# Mutating a minibinder against an IclR helix-turn-helix protein

A histidine stood out from a helix in the binding site, where aromatic side chains of the starting binder gathered around it. It belonged to the target, an IclR helix-turn-helix domain-containing protein from Roseicitreum antarcticum. The binder was a 67-residue minibinder.

Target sequence: MGMERDLGLDVLNPVERDIICALAEIAEGCKTAVRTEQLCAHELLSAVPASSLHRALRGLLTRGWISHPEGRKAGLFMLVR

Starting binder sequence: SPSEAVKDLAEYIEEVFDEDEEAAAAEVDDEEIQELINYVELFYKSGEITEEEAEALIELIYRKRRR

All structures, and all verdicts on whether a mutation strengthened, weakened or preserved binding, were computed rather than measured.

In the starting model, binder residues Y12, Y39 and F43 lay against that histidine, target H54. Binder E15 formed a salt bridge with target R58, while binder D29, E31 and E32 met a basic target loop containing R72 and K73. Binder E48 hydrogen-bonded to target A50 and S51. Each step mutated the running best, which at first was this starting design.

## Step 1: E to A at position 35, Y to L at position 39

Both positions lay in the binder's second helix. E35 had rested on target G75, and Y39 had touched target T36 and H54, hydrogen-bonding to the histidine.

The double mutant was a better predicted binder and became the running best. A35 only grazed target A74 and G75, and L39 only grazed target T36 and H54. Binder N38 gained packing and a hydrogen bond with target E37, while binder E32 lost its bond to the target A74 backbone. Smaller side chains may have let the helix settle differently, though neither mutation could be credited alone.

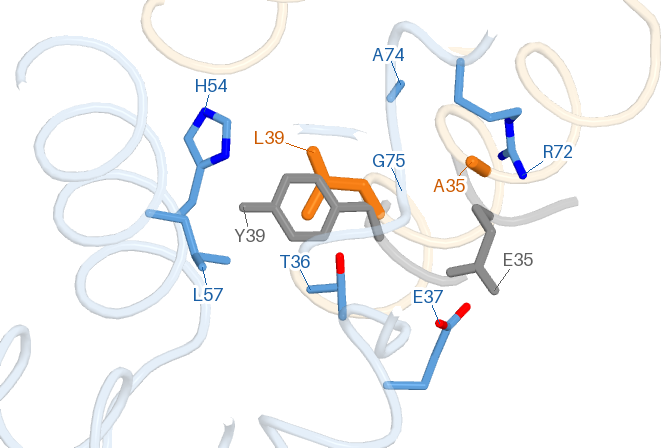
E to A at position 35 and Y to L at position 39, with old side chains gray, new ones orange, and target residues including T36, H54, A74 and G75 blue. The close-ups each come from a single predicted structure, whose polar contacts are dashed; the text follows the consensus of the predictions, so the two can differ.

## Step 2: E to D at position 32

Binder E32, in the second helix, had lain against target R72 and K73 and hydrogen-bonded to the K73 backbone.

Shortening it was predicted to be helpful, and the mutation was kept. D32 still touched target K73 and bonded to the backbones of both K73 and A74. Aspartate carries the same charge with one less methylene, which probably placed its carboxylate better against the loop's amide groups.

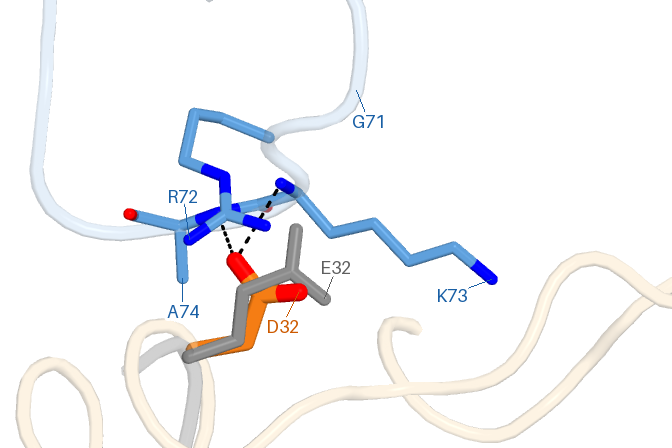
E to D at position 32, beside target G71, R72, K73 and A74.

## Step 3: L to M at position 39, E to G at position 48

Binder L39 had only brushed target H54. E48, in a binder loop, had hydrogen-bonded to the backbones of target A50 and S51 and to the serine's side chain.

This variant was expected to be a much weaker binder and was dropped. M39 made fuller contact with target T36 and H54, but G48 had no lasting contact. Binder D32 also lost its bond to target A74. Removing the glutamate's hydrogen bonds was a likely cause, although the methionine may have contributed.

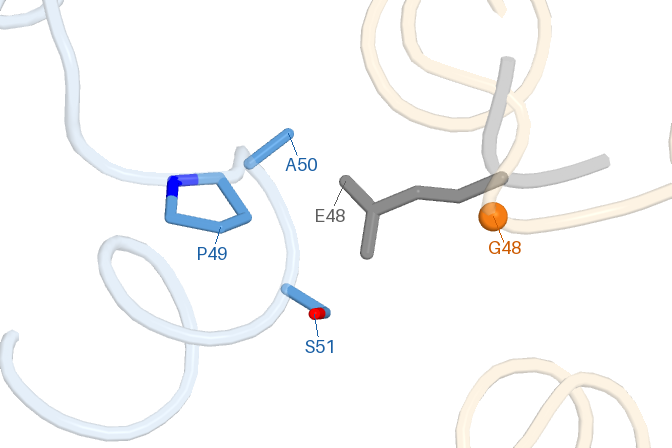
E to G at position 48, beside target P49, A50 and S51.

## Step 4: E to Q at position 31

In the second helix, binder E31 had leaned on target R72 and formed a salt bridge with it.

The mutation was predicted to be harmless but brought no gain, so E31 stayed. Q31 kept the packing and replaced the salt bridge with a hydrogen bond, suggesting that the charge here was dispensable.

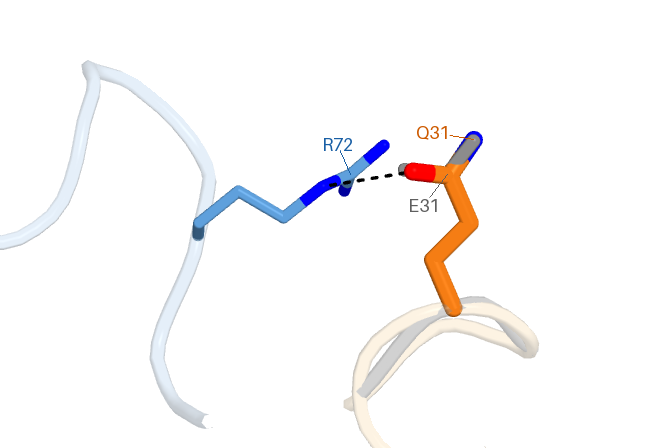
E to Q at position 31, next to target R72.

## Step 5: F to Y at position 43

Binder F43, further along the second helix, had covered target A50, S51 and H54.

Predicted binding was about the same, and the running best kept phenylalanine. Y43 held those contacts and added a hydrogen bond to target H54. The bond may only have repaid the cost of taking the hydroxyl out of water.

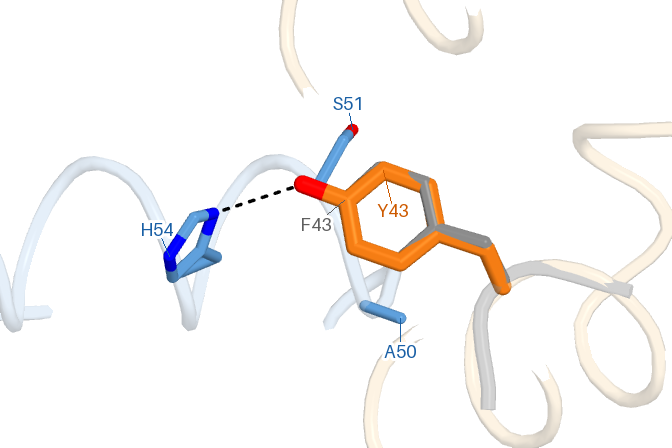
F to Y at position 43, with target A50, S51 and H54.

## Step 6: E to Y at position 31, L to H at position 39

Binder E31 had paired with target R72, and binder L39 had sat at the edge of target H54.

The result was a poorer predicted binder and was set aside. Y31 lay against target R72 and L76 without a salt bridge, and H39 hydrogen-bonded to target H54. The backbone of binder A26 lost its bond to target K73. Since step 4 had tolerated losing the salt bridge, the bulk of tyrosine or the polar ring at position 39 seemed a likelier cause.

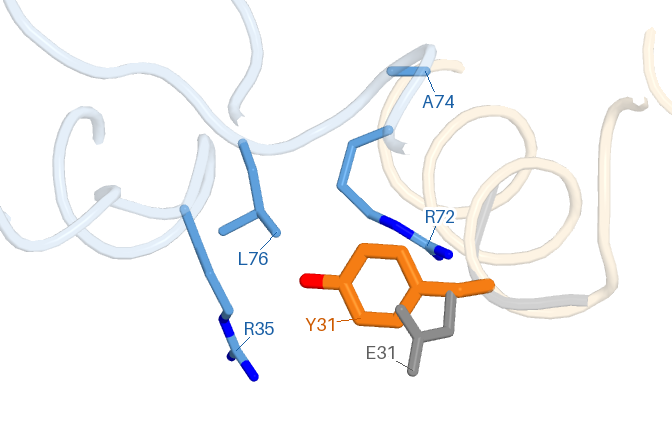
E to Y at position 31, among target R35, R72, A74 and L76.

## Step 7: L to R at position 36

Binder L36, in the second helix, had made a nonpolar contact with target A74.

Arginine was predicted to be harmful and was not kept. R36 only skimmed target K73 and A74. Nearby contacts shifted: binder D20 gained a salt bridge with target K73, while binder A26 and D29 lost their links to target K73 and R72, respectively. A long, positive side chain probably suited this basic loop less well than leucine did.

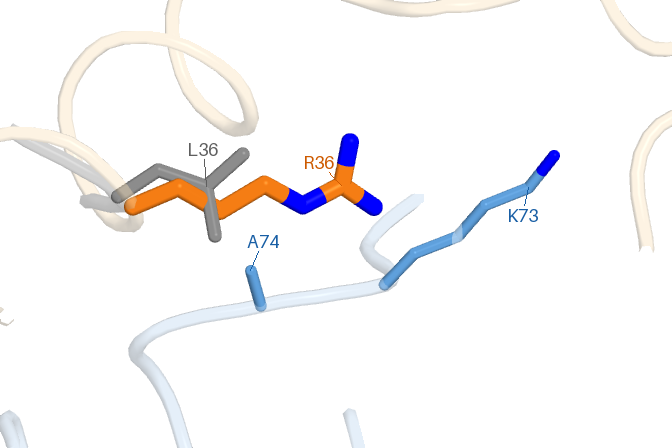
L to R at position 36, near target K73 and A74.

## Step 8: D to T at position 8, A to P at position 26

D8, in the binder's first helix, had formed a salt bridge with target R55. A26, in a binder loop, had hydrogen-bonded through its backbone to target K73.

Together the mutations gave a better predicted binder, and both were carried forward. T8 gave up the salt bridge and made only slight contact with target H54. P26 kept the backbone bond and nestled against target G71 and K73. The backbone of binder V16 also bonded to target K73, while binder D29 lost its salt bridge with target R72. Proline may have stiffened the loop and added contact surface, but its effect was not isolated.

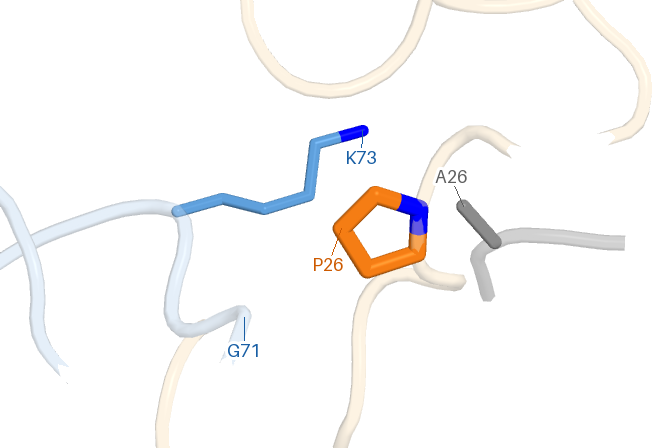
A to P at position 26, beside target G71 and K73.

## Step 9: N to I at position 38

Binder N38, in the second helix, had touched target E37 and hydrogen-bonded to it.

The mutation was predicted to be very harmful, and N38 stayed. The variant could not be placed reliably on the target, so its contacts were unknown. Isoleucine's side chain cannot donate a hydrogen bond to a carboxylate, which offered a plausible reason.

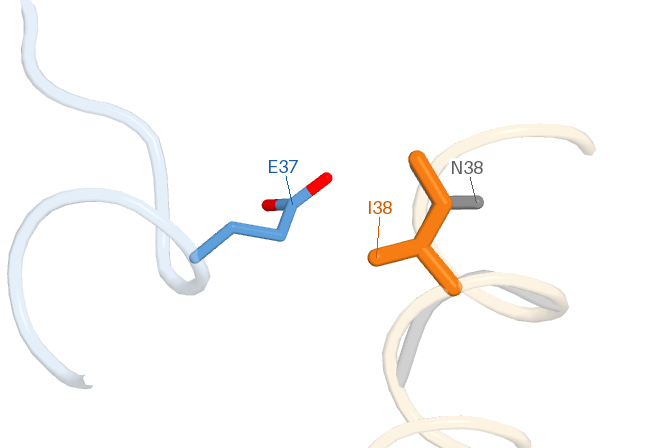
N to I at position 38, with the variant laid onto the earlier design's pose beside target E37.

## Step 10: I to A at position 33

Binder I33, in the second helix, had made no consistent contact with the target.

The variant was expected to bind about as well as the running best and was not adopted. A33 likewise stayed clear of the target. Binder V16 and P26 lost their backbone bonds to target K73, and the contacts did not explain why this cost so little.

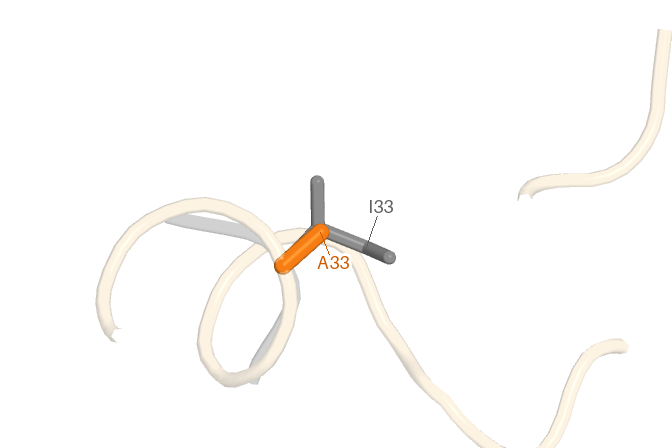
I to A at position 33, with no target residue close enough to draw.

## Step 11: L to F at position 39

Binder L39 had made only glancing contact with target T36 and H54.

Phenylalanine produced a far poorer predicted binder, so leucine remained. F39 pressed against both target residues, but binder L42 lost its packing with target T36 and E37, as did binder N38 with target E37. The ring may have propped the helix away from the target, which would also fit the gain when tyrosine was replaced in step 1.

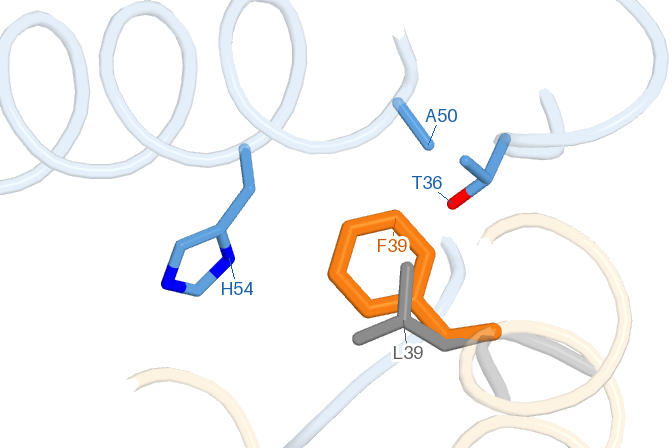
L to F at position 39, with target T36, A50 and H54.

## Step 12: L to W at position 42

From the second helix, binder L42 had reached target T36, E37 and C40.

The tryptophan variant was expected to be a weaker binder and was discarded. W42 touched target T36, C40, A50 and L53, but neither it nor binder N38 packed against target E37. The large ring reached further, apparently at the expense of the existing fit.

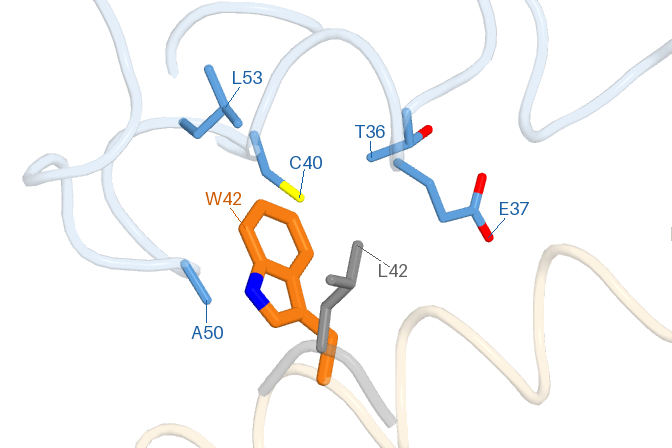
L to W at position 42, among target T36, E37, C40, A50 and L53.

## Step 13: T to Q at position 8, S to N at position 46

Binder T8 had lightly touched target H54, and binder S46, in the second helix, had just reached target A50.

The pair was predicted to be harmful, and neither mutation was kept. Q8 lay against target H54 and bonded to the target S51 backbone, while N46 rested on target A50. Binder L42 exchanged target T36 and E37 for A50. The longer side chains may have shifted the helix, though their effects could not be separated.

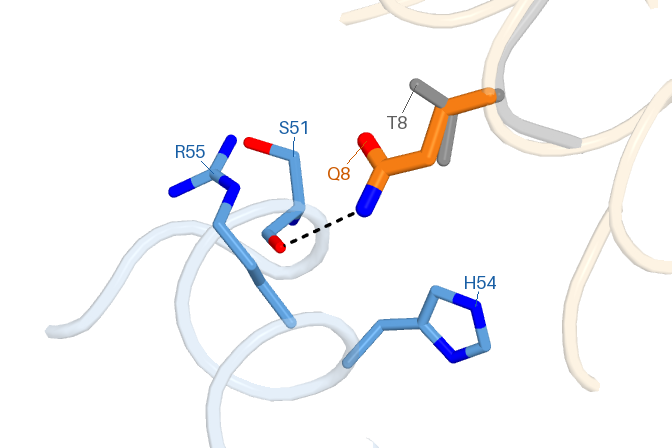
T to Q at position 8, near target S51, H54 and R55.

## Step 14: E to Y at position 48

Binder E48 had held the backbones of target A50 and S51, along with the serine hydroxyl.

With tyrosine, the design was a much poorer predicted binder and was dropped. Y48 lay on target P49 and A50 with none of those hydrogen bonds, and binder P26 and V28 lost their packing with target K73. Target A50 and S51 began a helix, where exposed backbone amides typically welcome a carboxylate. Aromatic packing apparently could not replace that interaction.

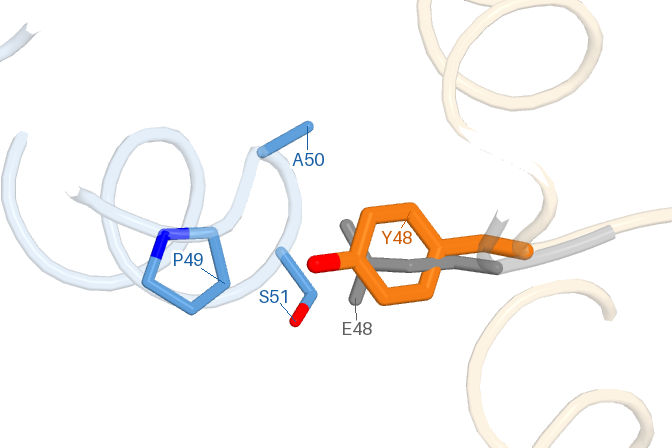
E to Y at position 48, facing target P49, A50 and S51.

## Step 15: E to K at position 31, E to P at position 48

Binder E31 had formed its salt bridge with target R72, and binder E48 had capped the target helix at A50 and S51.

Replacing both was predicted to be very harmful, leaving the running best unchanged. K31 still touched target R72, now with a like charge, and P48 held no stable contact. Loss of the cap was probably enough, given step 14, although charge repulsion may have added to it.

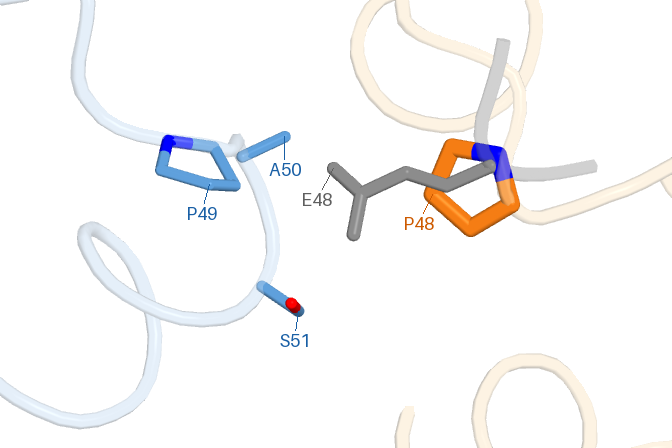
E to P at position 48, near target P49, A50 and S51.

## Step 16: P to G at position 26, D to E at position 32

Binder P26 had contacted target G71 and K73. Binder D32 had bonded to the backbones of target K73 and A74 and, in this model, formed a salt bridge with target R72.

A weaker binder was expected from this pair, and it was not retained. G26 lost steady contact, and E32 kept the bond to target K73 but lacked both the A74 bond and the salt bridge. This agreed with step 2's preference for the shorter acid, and glycine may also have loosened the loop.

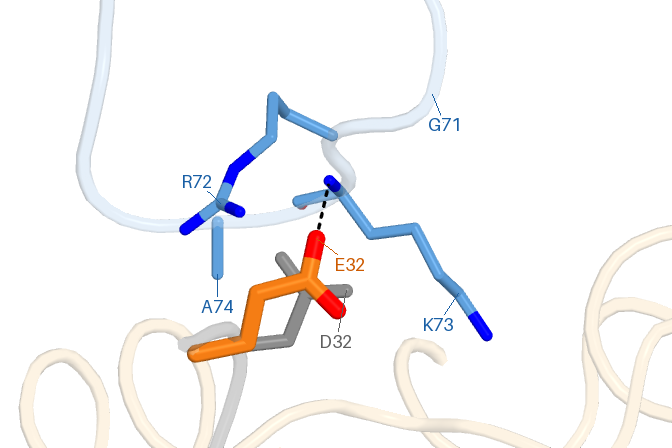
D to E at position 32, beside target G71, R72, K73 and A74.

## Step 17: A to K at position 35, E to I at position 48

Binder A35 had sat against target A74, while binder E48 had hydrogen-bonded to target A50 and S51.

The variant was a far poorer predicted binder and was rejected. No dependable binding position emerged. Isoleucine could not have capped the target helix, and lysine may have been unwelcome near the basic loop, but both explanations remained inferences.

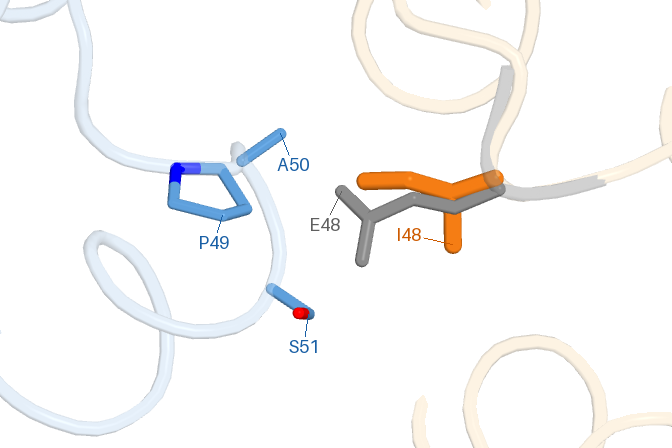
E to I at position 48, with the variant overlaid on the earlier design's pose near target P49, A50 and S51.

## Step 18: E to D at position 31

Binder E31 had both packed against target R72 and paired with its charge.

The shorter acid was predicted to be harmless, with no advantage, and E31 stayed. D31 touched target R72 without a salt bridge, again suggesting that this bridge contributed little.

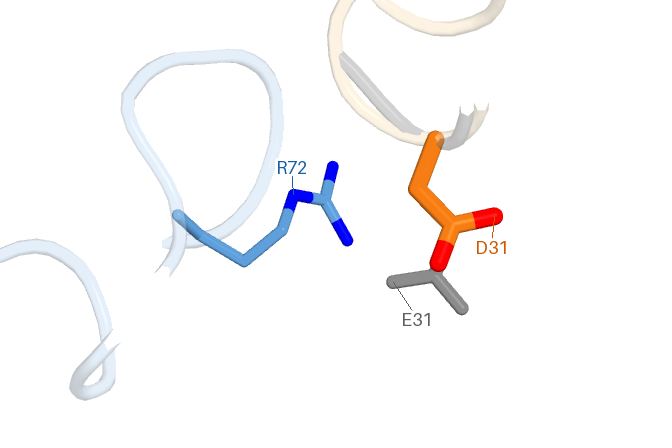
E to D at position 31, next to target R72.

## The overall best design

The design from step 8 remained the best and was a far better predicted binder than the start. It carried D to T at position 8, A to P at position 26, E to D at position 32, E to A at position 35 and Y to L at position 39. Its interface was modelled with confidence.

Final binder sequence: SPSEAVKTLAEYIEEVFDEDEEAAAPEVDDEDIQALINLVELFYKSGEITEEEAEALIELIYRKRRR

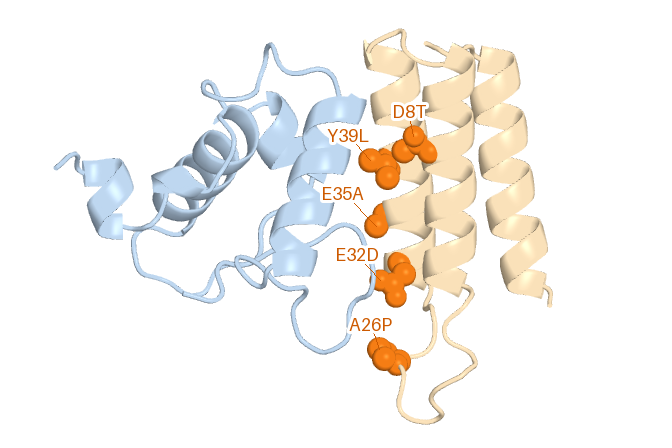
The whole final complex, with the target pale blue, the binder pale orange and the side chains that differ from the start as orange spheres.

## What the predictions favored

The predictions favored precisely placed polar groups at three binder positions: glutamate at 48 to cap the target helix at A50 and S51, asparagine at 38 to bond with target E37, and aspartate at 32 to meet the target backbone at K73 and A74. Every variant lacking binder E48 or N38 was a far poorer predicted binder.

Around these, they favored modest nonpolar side chains: leucine at binder position 36 against target A74, at 42 against target T36, E37 and C40, and at 39 near target H54. Binder A35, P26 and T8, like L39, arrived in helpful pairs, so their individual worth was unresolved. Binder position 43 accepted phenylalanine or tyrosine, and position 31 accepted glutamate, glutamine or aspartate. Binder Y12 and E15 kept their contacts with target R58 but were never varied.

The predictions disfavored removing the polar anchors, placing arginine at binder position 36, and putting bulky rings at 39 or 42, where added local contact came with lost packing nearby.